Mutations in a minibinder against Burkholderia acyl carrier protein

The starting design is a 93-residue minibinder that lays its fourth helix across the strands and adjoining loops of a Burkholderia acyl carrier protein.

Target: MADSSSTRLDALDIDAVVRRLQQHSGDIVFEQRVSIPEADVLCCRYKGERFNVKFDLDYGVFVDRVGELSDEDIAEIVGWLTAV

Starting design: SLSKDEVIDAIRDLVIKSVLSKELKERMLKVLDDIRAEPNLDAYEALLKLRAGVEEIKKTYPFEDEADRDNLEHILLEGVNTLIDREERRRAQ

Co-folded model of the target and the binder:
Amino acid sequence: MADSSSTRLDALDIDAVVRRLQQHSGDIVFEQRVSIPEADVLCCRYKGERFNVKFDLDYGVFVDRVGELSDEDIAEIVGWLTAV
Amino acid sequence: SLSKDEVIDAIRDLVIKSVLSKELKERMLKVLDDIRAEPNLDAYEALLKLRAGVEEIKKTYPFEDEADRDNLEHILLEGVNTLIDREERRRAQ
């Protein structure tokens, strides 16, 4: 039985993720996209704290906590990326 | 897999497009140029030298702006660390 959260996140391409981050620009600061072969890193802040959204050719799209964001904060971000 | 030049070009593009001050960008570009010029480095060795170079700048650079320090540490290091993580993952296969 596939995890539907994981599947929804993996179905989004990076341009869709960037658009969703920008739709929440009142809350999320999108700072930079690092593009490398086989992976991209979207460097972001929420409530002043750093996080990344990584688009990995092999591992899909996932949120990577860098700063002191709570589990609830991460869940909010994931909810915004997976569409409402 | 990435070549040394592909790694350096990727980080160079990141530096050029970043919001870092001009002086800090010039310092980073110097690091990239020195690593590109060093013969016989593979992509992984170049990435390790890049991380070391960023860490040295973080320690020695007279930051005027906290945003510059944050951007150097979090944006550039996250890009470099992601590339390192992928190379290590590939080598472990």

Along this helix, binder Glu78 hydrogen-bonds to target Asn52, binder Thr82 and Leu83 cover target Ile36, and binder Arg86 meets an acidic cluster. The first helix and N-terminal loop add nonpolar contacts. All structures and outcomes are computed, by comparing predicted interfaces, and none is measured. Each variant mutates the baseline, the best binder design so far.

(1) Leu14→Phe/Ile75→Leu alters a first-helix residue resting on target Val34 and a fourth-helix residue against target Gln32. Predicted binding is diminished. The variant cannot be placed reliably; the ring may be too bulky, but the two mutations are not separated.

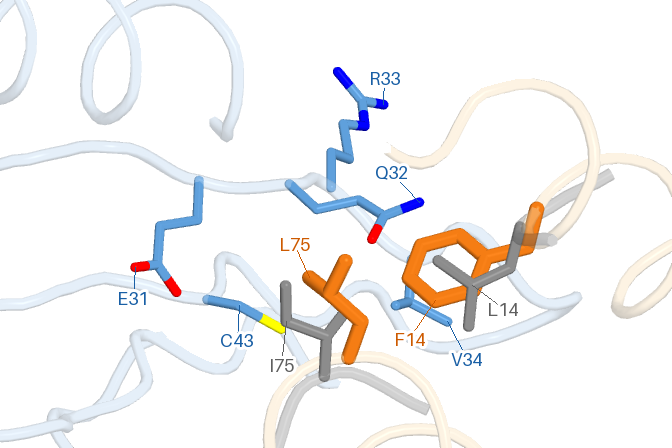
Leu14→Phe/Ile75→Leu is overlaid on the baseline pose near target Gln32 and Val34, with old side chains gray, new ones orange and target residues blue. Each close-up shows one of several predicted models, with close polar atoms joined by dashes; the text counts only contacts that most of the models share.

(2) Asn71→Asp/Arg86→Tyr changes fourth-helix Asn71, which has no stable contact, and the arginine that forms salt bridges with target Glu38, Asp56 and Asp58. The variant shows poorer predicted binding. Its placement is uncertain, plausibly because tyrosine cannot offset those negative charges.

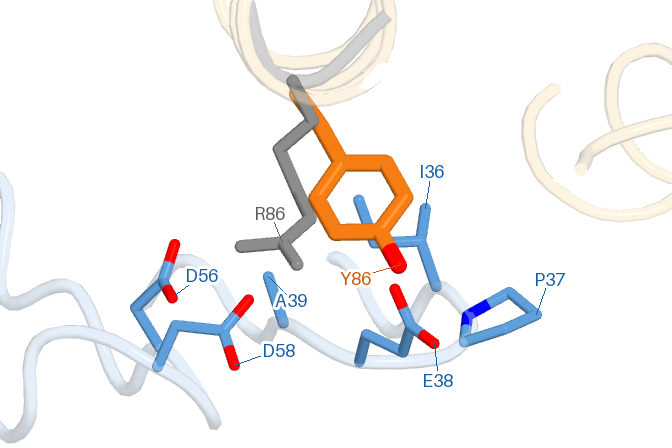
Arg86→Tyr is overlaid on the baseline pose near target Glu38, Asp56 and Asp58.

(3) In Ala10→Gly/Asp70→Ile/Ile75→Glu/Arg89→Val, first-helix Ala10 has no lasting contact, while the fourth-helix residues respectively graze target Arg45 and lie against Gln32 and Tyr59. The modelled interface binds worse. No dependable arrangement emerges to show which mutation is responsible.

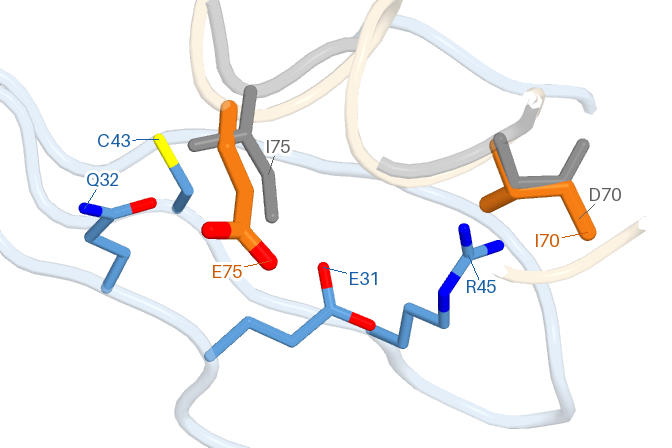
Ile75→Glu and Asp70→Ile are overlaid on the baseline pose near target Gln32 and Arg45.

(4) Leu14→Met/Arg89→Asn replaces the side chains touching target Val34 and Tyr59. The complex is predicted to form less readily. Its geometry is unresolved; asparagine may be too short to reach the tyrosine ring, though methionine could also contribute.

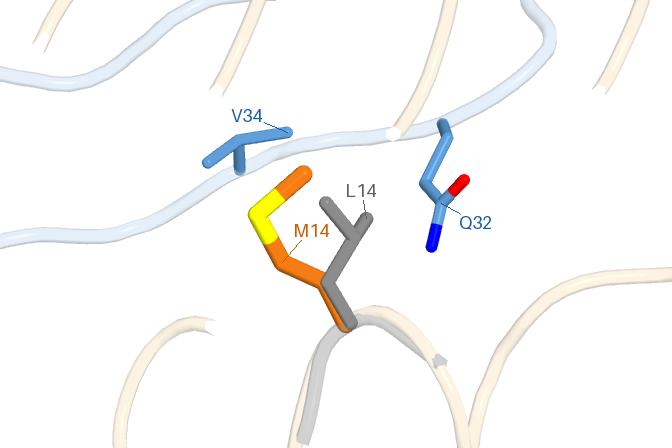
Leu14→Met is overlaid on the baseline pose near target Gln32 and Val34.

(5) Arg86→Gln changes only the residue facing target Glu38, Asp56 and Asp58. With it applied, binding is expected to be reduced. No clear binding mode remains. Glutamine is polar but neutral, suggesting that this site needs arginine's charge or reach.

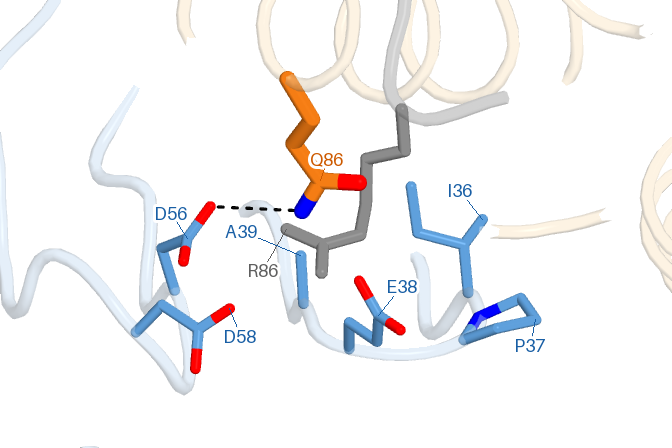
Arg86→Gln is shown with target Glu38, Asp56 and Asp58.

(6) Leu2→Phe/Leu14→Glu replaces the loop leucine on target Pro37 and the helix leucine on target Val34. The computed effect is detrimental. Contacts cannot be assigned, but a carboxylate beside nonpolar valine is a plausible cost.

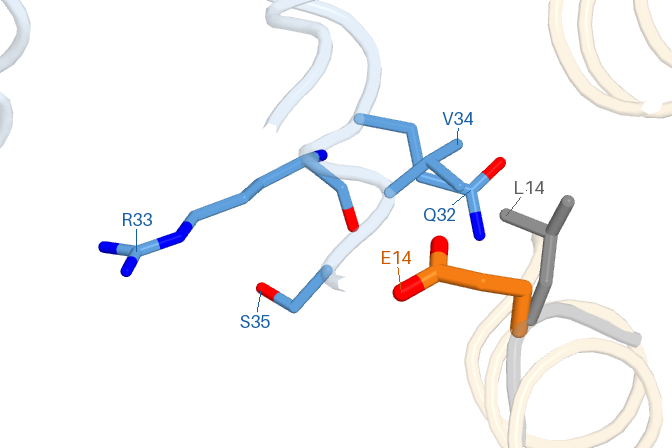
Leu14→Glu is overlaid on the baseline pose near target Val34 and Ser35.

(7) Leu2→Lys/Leu83→Phe exchanges the leucines on target Pro37 and Ile36. Predicted binding is enhanced, and this variant becomes the baseline. Binder Lys2 forms a salt bridge with target Glu38, while binder Arg86 loses its own bridge there and meets target Tyr59. Binder Phe83 stays on target Ile36, His74 reaches target Glu31, and Glu78 gains a salt bridge to target Arg50. The new charge pairs or the larger nonpolar side chain could explain the gain.

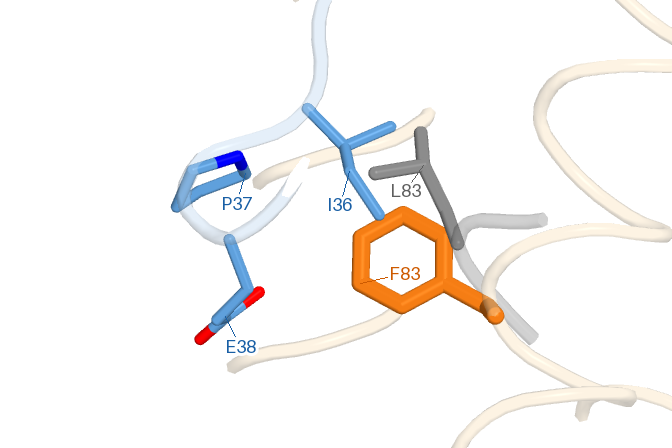
Leu83→Phe is shown with target Ile36, Pro37 and Glu38.

(8) His74→Leu replaces a fourth-helix residue that touches and hydrogen-bonds to target Glu31. The variant shows better predicted binding and is carried forward. Leucine nestles among target Glu31, Gln32, Cys43 and Arg50. Broader packing against the cysteine and the carbon stems of the polar residues probably outweighs the lost hydrogen bond.

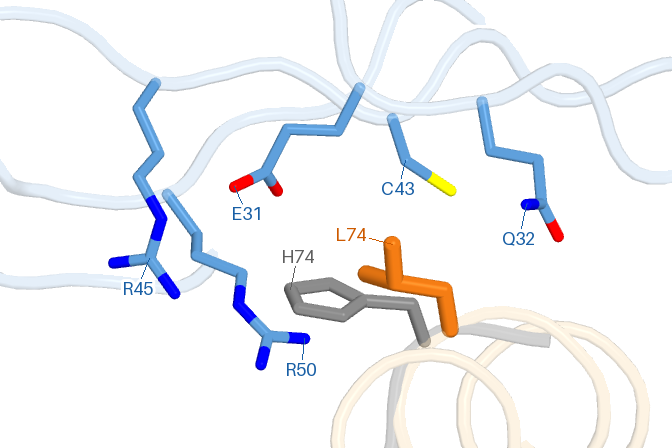
His74→Leu is shown with target Glu31, Gln32, Cys43 and Arg50.

(9) Glu78→Lys reverses the charge of a residue that touches the target's Cys43, pairs with its Arg50 and hydrogen-bonds to its Asn52. The modelled interface binds far worse. The binder has no reliable position, probably because attraction to target Arg50 becomes repulsion.

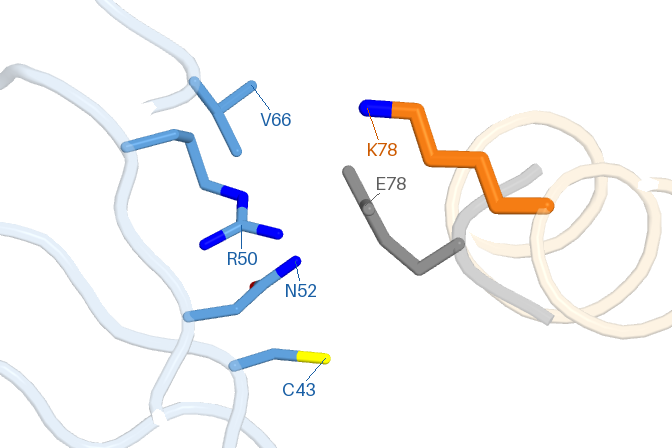
Glu78→Lys is shown with target Cys43, Arg50 and Asn52.

(10) Leu20→Phe/Gly79→Ala changes a loop residue without stable contacts and a fourth-helix glycine that skims target Val34 and Ile36. The complex is predicted to form more readily, and both mutations are kept. Neither changes its contacts, but binder Ile75 now reaches target Val34. Alanine may steady the helix, although its effect is not isolated.

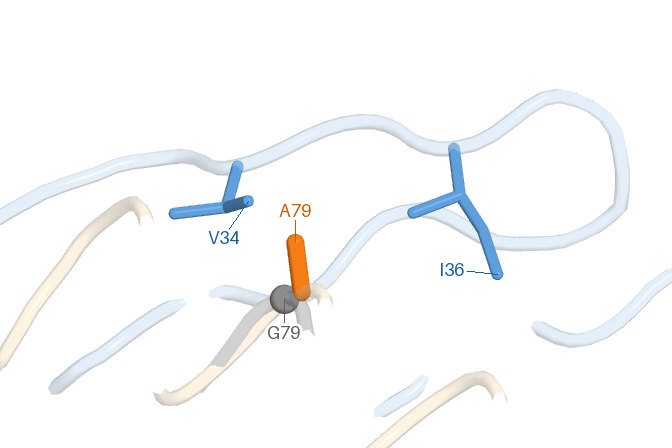
Gly79→Ala is shown with target Val34 and Ile36.

(11) Asp70→Glu lengthens a side chain that has no persistent target contact in this baseline. With it applied, binding is expected to be reduced. Glutamate also lacks a partner, so the contacts do not explain the loss.

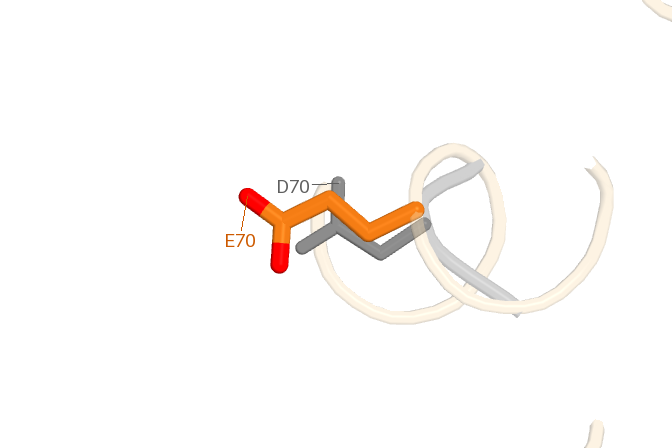
Asp70→Glu is shown with no target residue close enough to draw.

(12) Ile75→Val/Glu78→Arg shortens the side chain on target Gln32 and Val34 and replaces the partner of target Cys43, Arg50 and Asn52. The computed effect is strongly detrimental. No convincing complex emerges. As with lysine, repulsion from target Arg50 is likely, perhaps compounded by lost packing.

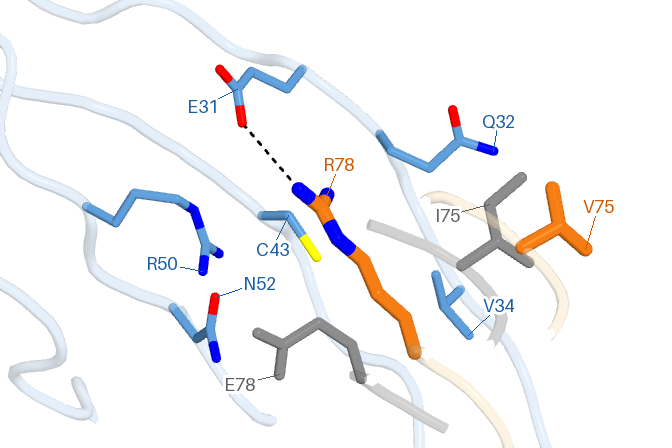
Ile75→Val/Glu78→Arg is shown with target Gln32, Val34, Arg50 and Asn52.

(13) Arg86→Phe/Gln93→Arg replaces the arginine that bridges target Asp56 and Asp58 and touches Glu38 and Tyr59, together with the C-terminal residue brushing that tyrosine. Predicted binding is greatly diminished. The pose is uncertain; lost charge pairing at binder position 86 is again the likely cause, and a terminal arginine apparently cannot compensate.

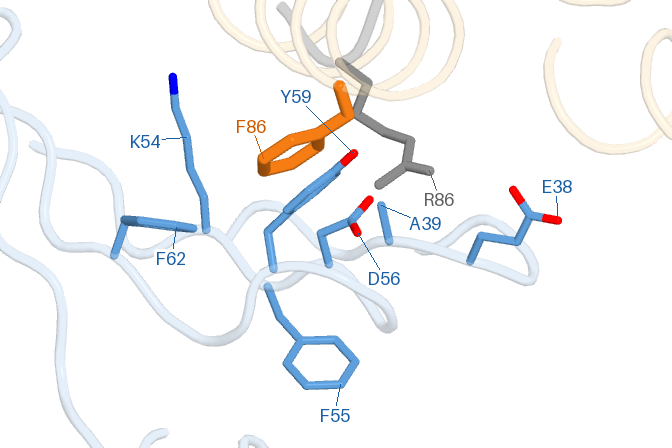
Arg86→Phe is shown with target Glu38, Asp56 and Tyr59.

(14) Lys2→Leu/Leu74→Tyr/Ile75→Arg/Ala79→Gly affects, in order, a salt bridge to target Glu38, packing against target Glu31, Gln32 and Arg50, packing against target Gln32 and Val34, and light contact with target Val34 and Ile36. The variant shows much poorer predicted binding. It cannot be positioned reliably; added bulk and charge at binder positions 74 and 75 may disrupt the fit.

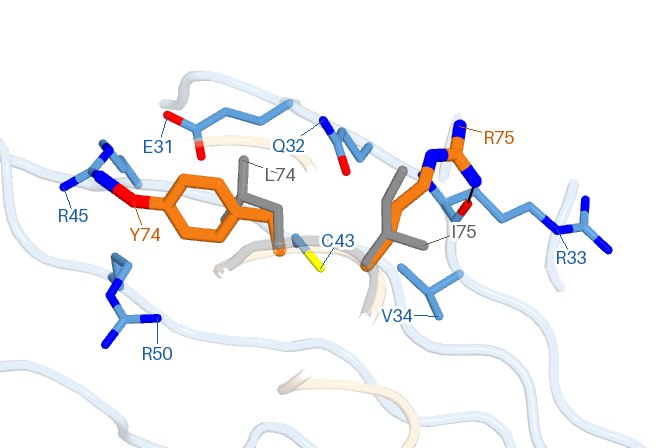
Leu74→Tyr and Ile75→Arg are shown with target Glu31, Gln32, Val34 and Arg50.

(15) Leu74→Glu/Phe83→Arg puts charges in place of the leucine on target Glu31, Gln32 and Arg50 and the ring on target Ile36. The modelled interface binds far worse. New contacts are undetermined, but an acid near target Glu31 and a charge against target Ile36 could both be costly.

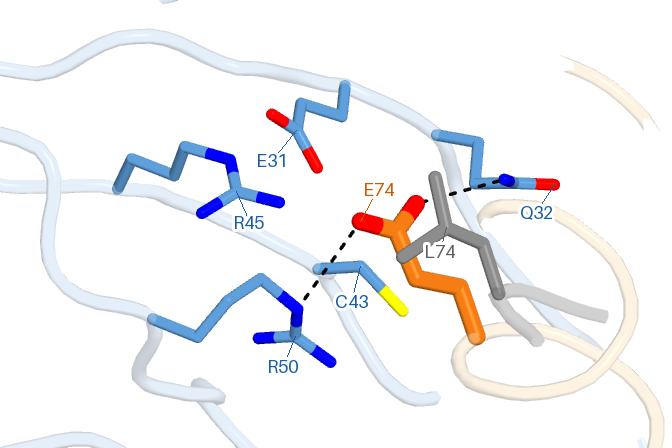
Leu74→Glu is shown with target Glu31, Gln32 and Arg50.

(16) Lys2→Leu/Val7→Lys/Asp70→Glu/Glu73→Gln removes the loop's salt bridge to target Glu38 and alters first- and fourth-helix residues without stable contacts. The complex is predicted to form more readily, and all four mutations are kept. Binder Leu2 lies on target Pro37 and Glu38, while Lys7 grazes target Glu38 and Gln73 grazes target Arg50. Binder Arg86 regains its bridge to target Glu38, Leu74 trades target Arg50 for Cys43, and Ile75 leaves target Gln32 and Val34. The restored bridge may help, but no single mutation can be credited, and Asp70→Glu alone is unfavorable in variant 11.

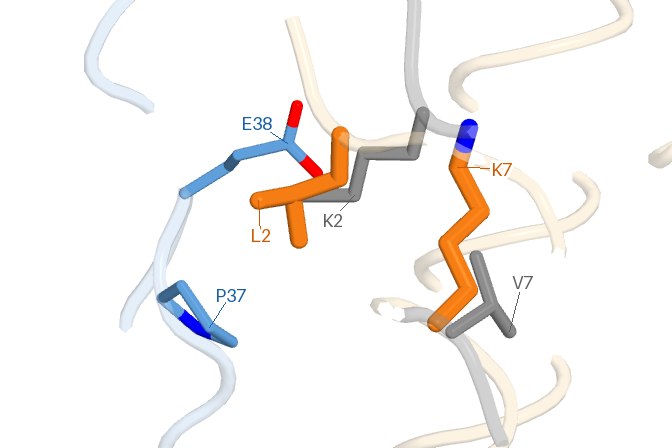
Lys2→Leu and Val7→Lys are shown with target Pro37 and Glu38.

Variant 16 is the best overall, with a confidently modelled interface and far better predicted binding than the start. It carries Val7→Lys/Leu20→Phe/Asp70→Glu/Glu73→Gln/His74→Leu/Gly79→Ala/Leu83→Phe, with position 2 back at leucine.

Final design: SLSKDEKIDAIRDLVIKSVFSKELKERMLKVLDDIRAEPNLDAYEALLKLRAGVEEIKKTYPFEDEADRENLQLILLEAVNTFIDREERRRAQ

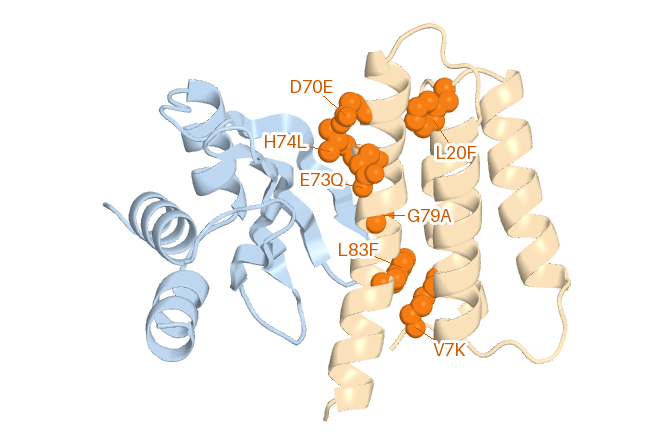
The final complex is shown with the target pale blue, the binder pale orange and side chains that differ from the start as orange spheres.

The predictions favor a binder helix that combines nonpolar packing with matched charges: glutamate at 78 for target Arg50 and Asn52, and arginine at 86 for target Glu38, Asp56 and Asp58. They favor leucine at 74, against target Glu31, Gln32 and Cys43. Binder Thr82 and Phe83 cover target Ile36, with Ala79 nearby, though none is tested alone. In the final model, binder Asp85 pairs with target Lys54 despite lying near target Asp64, Arg89 rests on target Tyr59 and Phe62, and Leu2 and Ala10 cover target Pro37.

The predictions most clearly disfavor a positive charge at binder position 78 and a neutral residue at 86. Less certainly, because the evidence comes from combined mutations, they disfavor charges at 74, 75 and 83 and replacement of Leu14 or Arg89.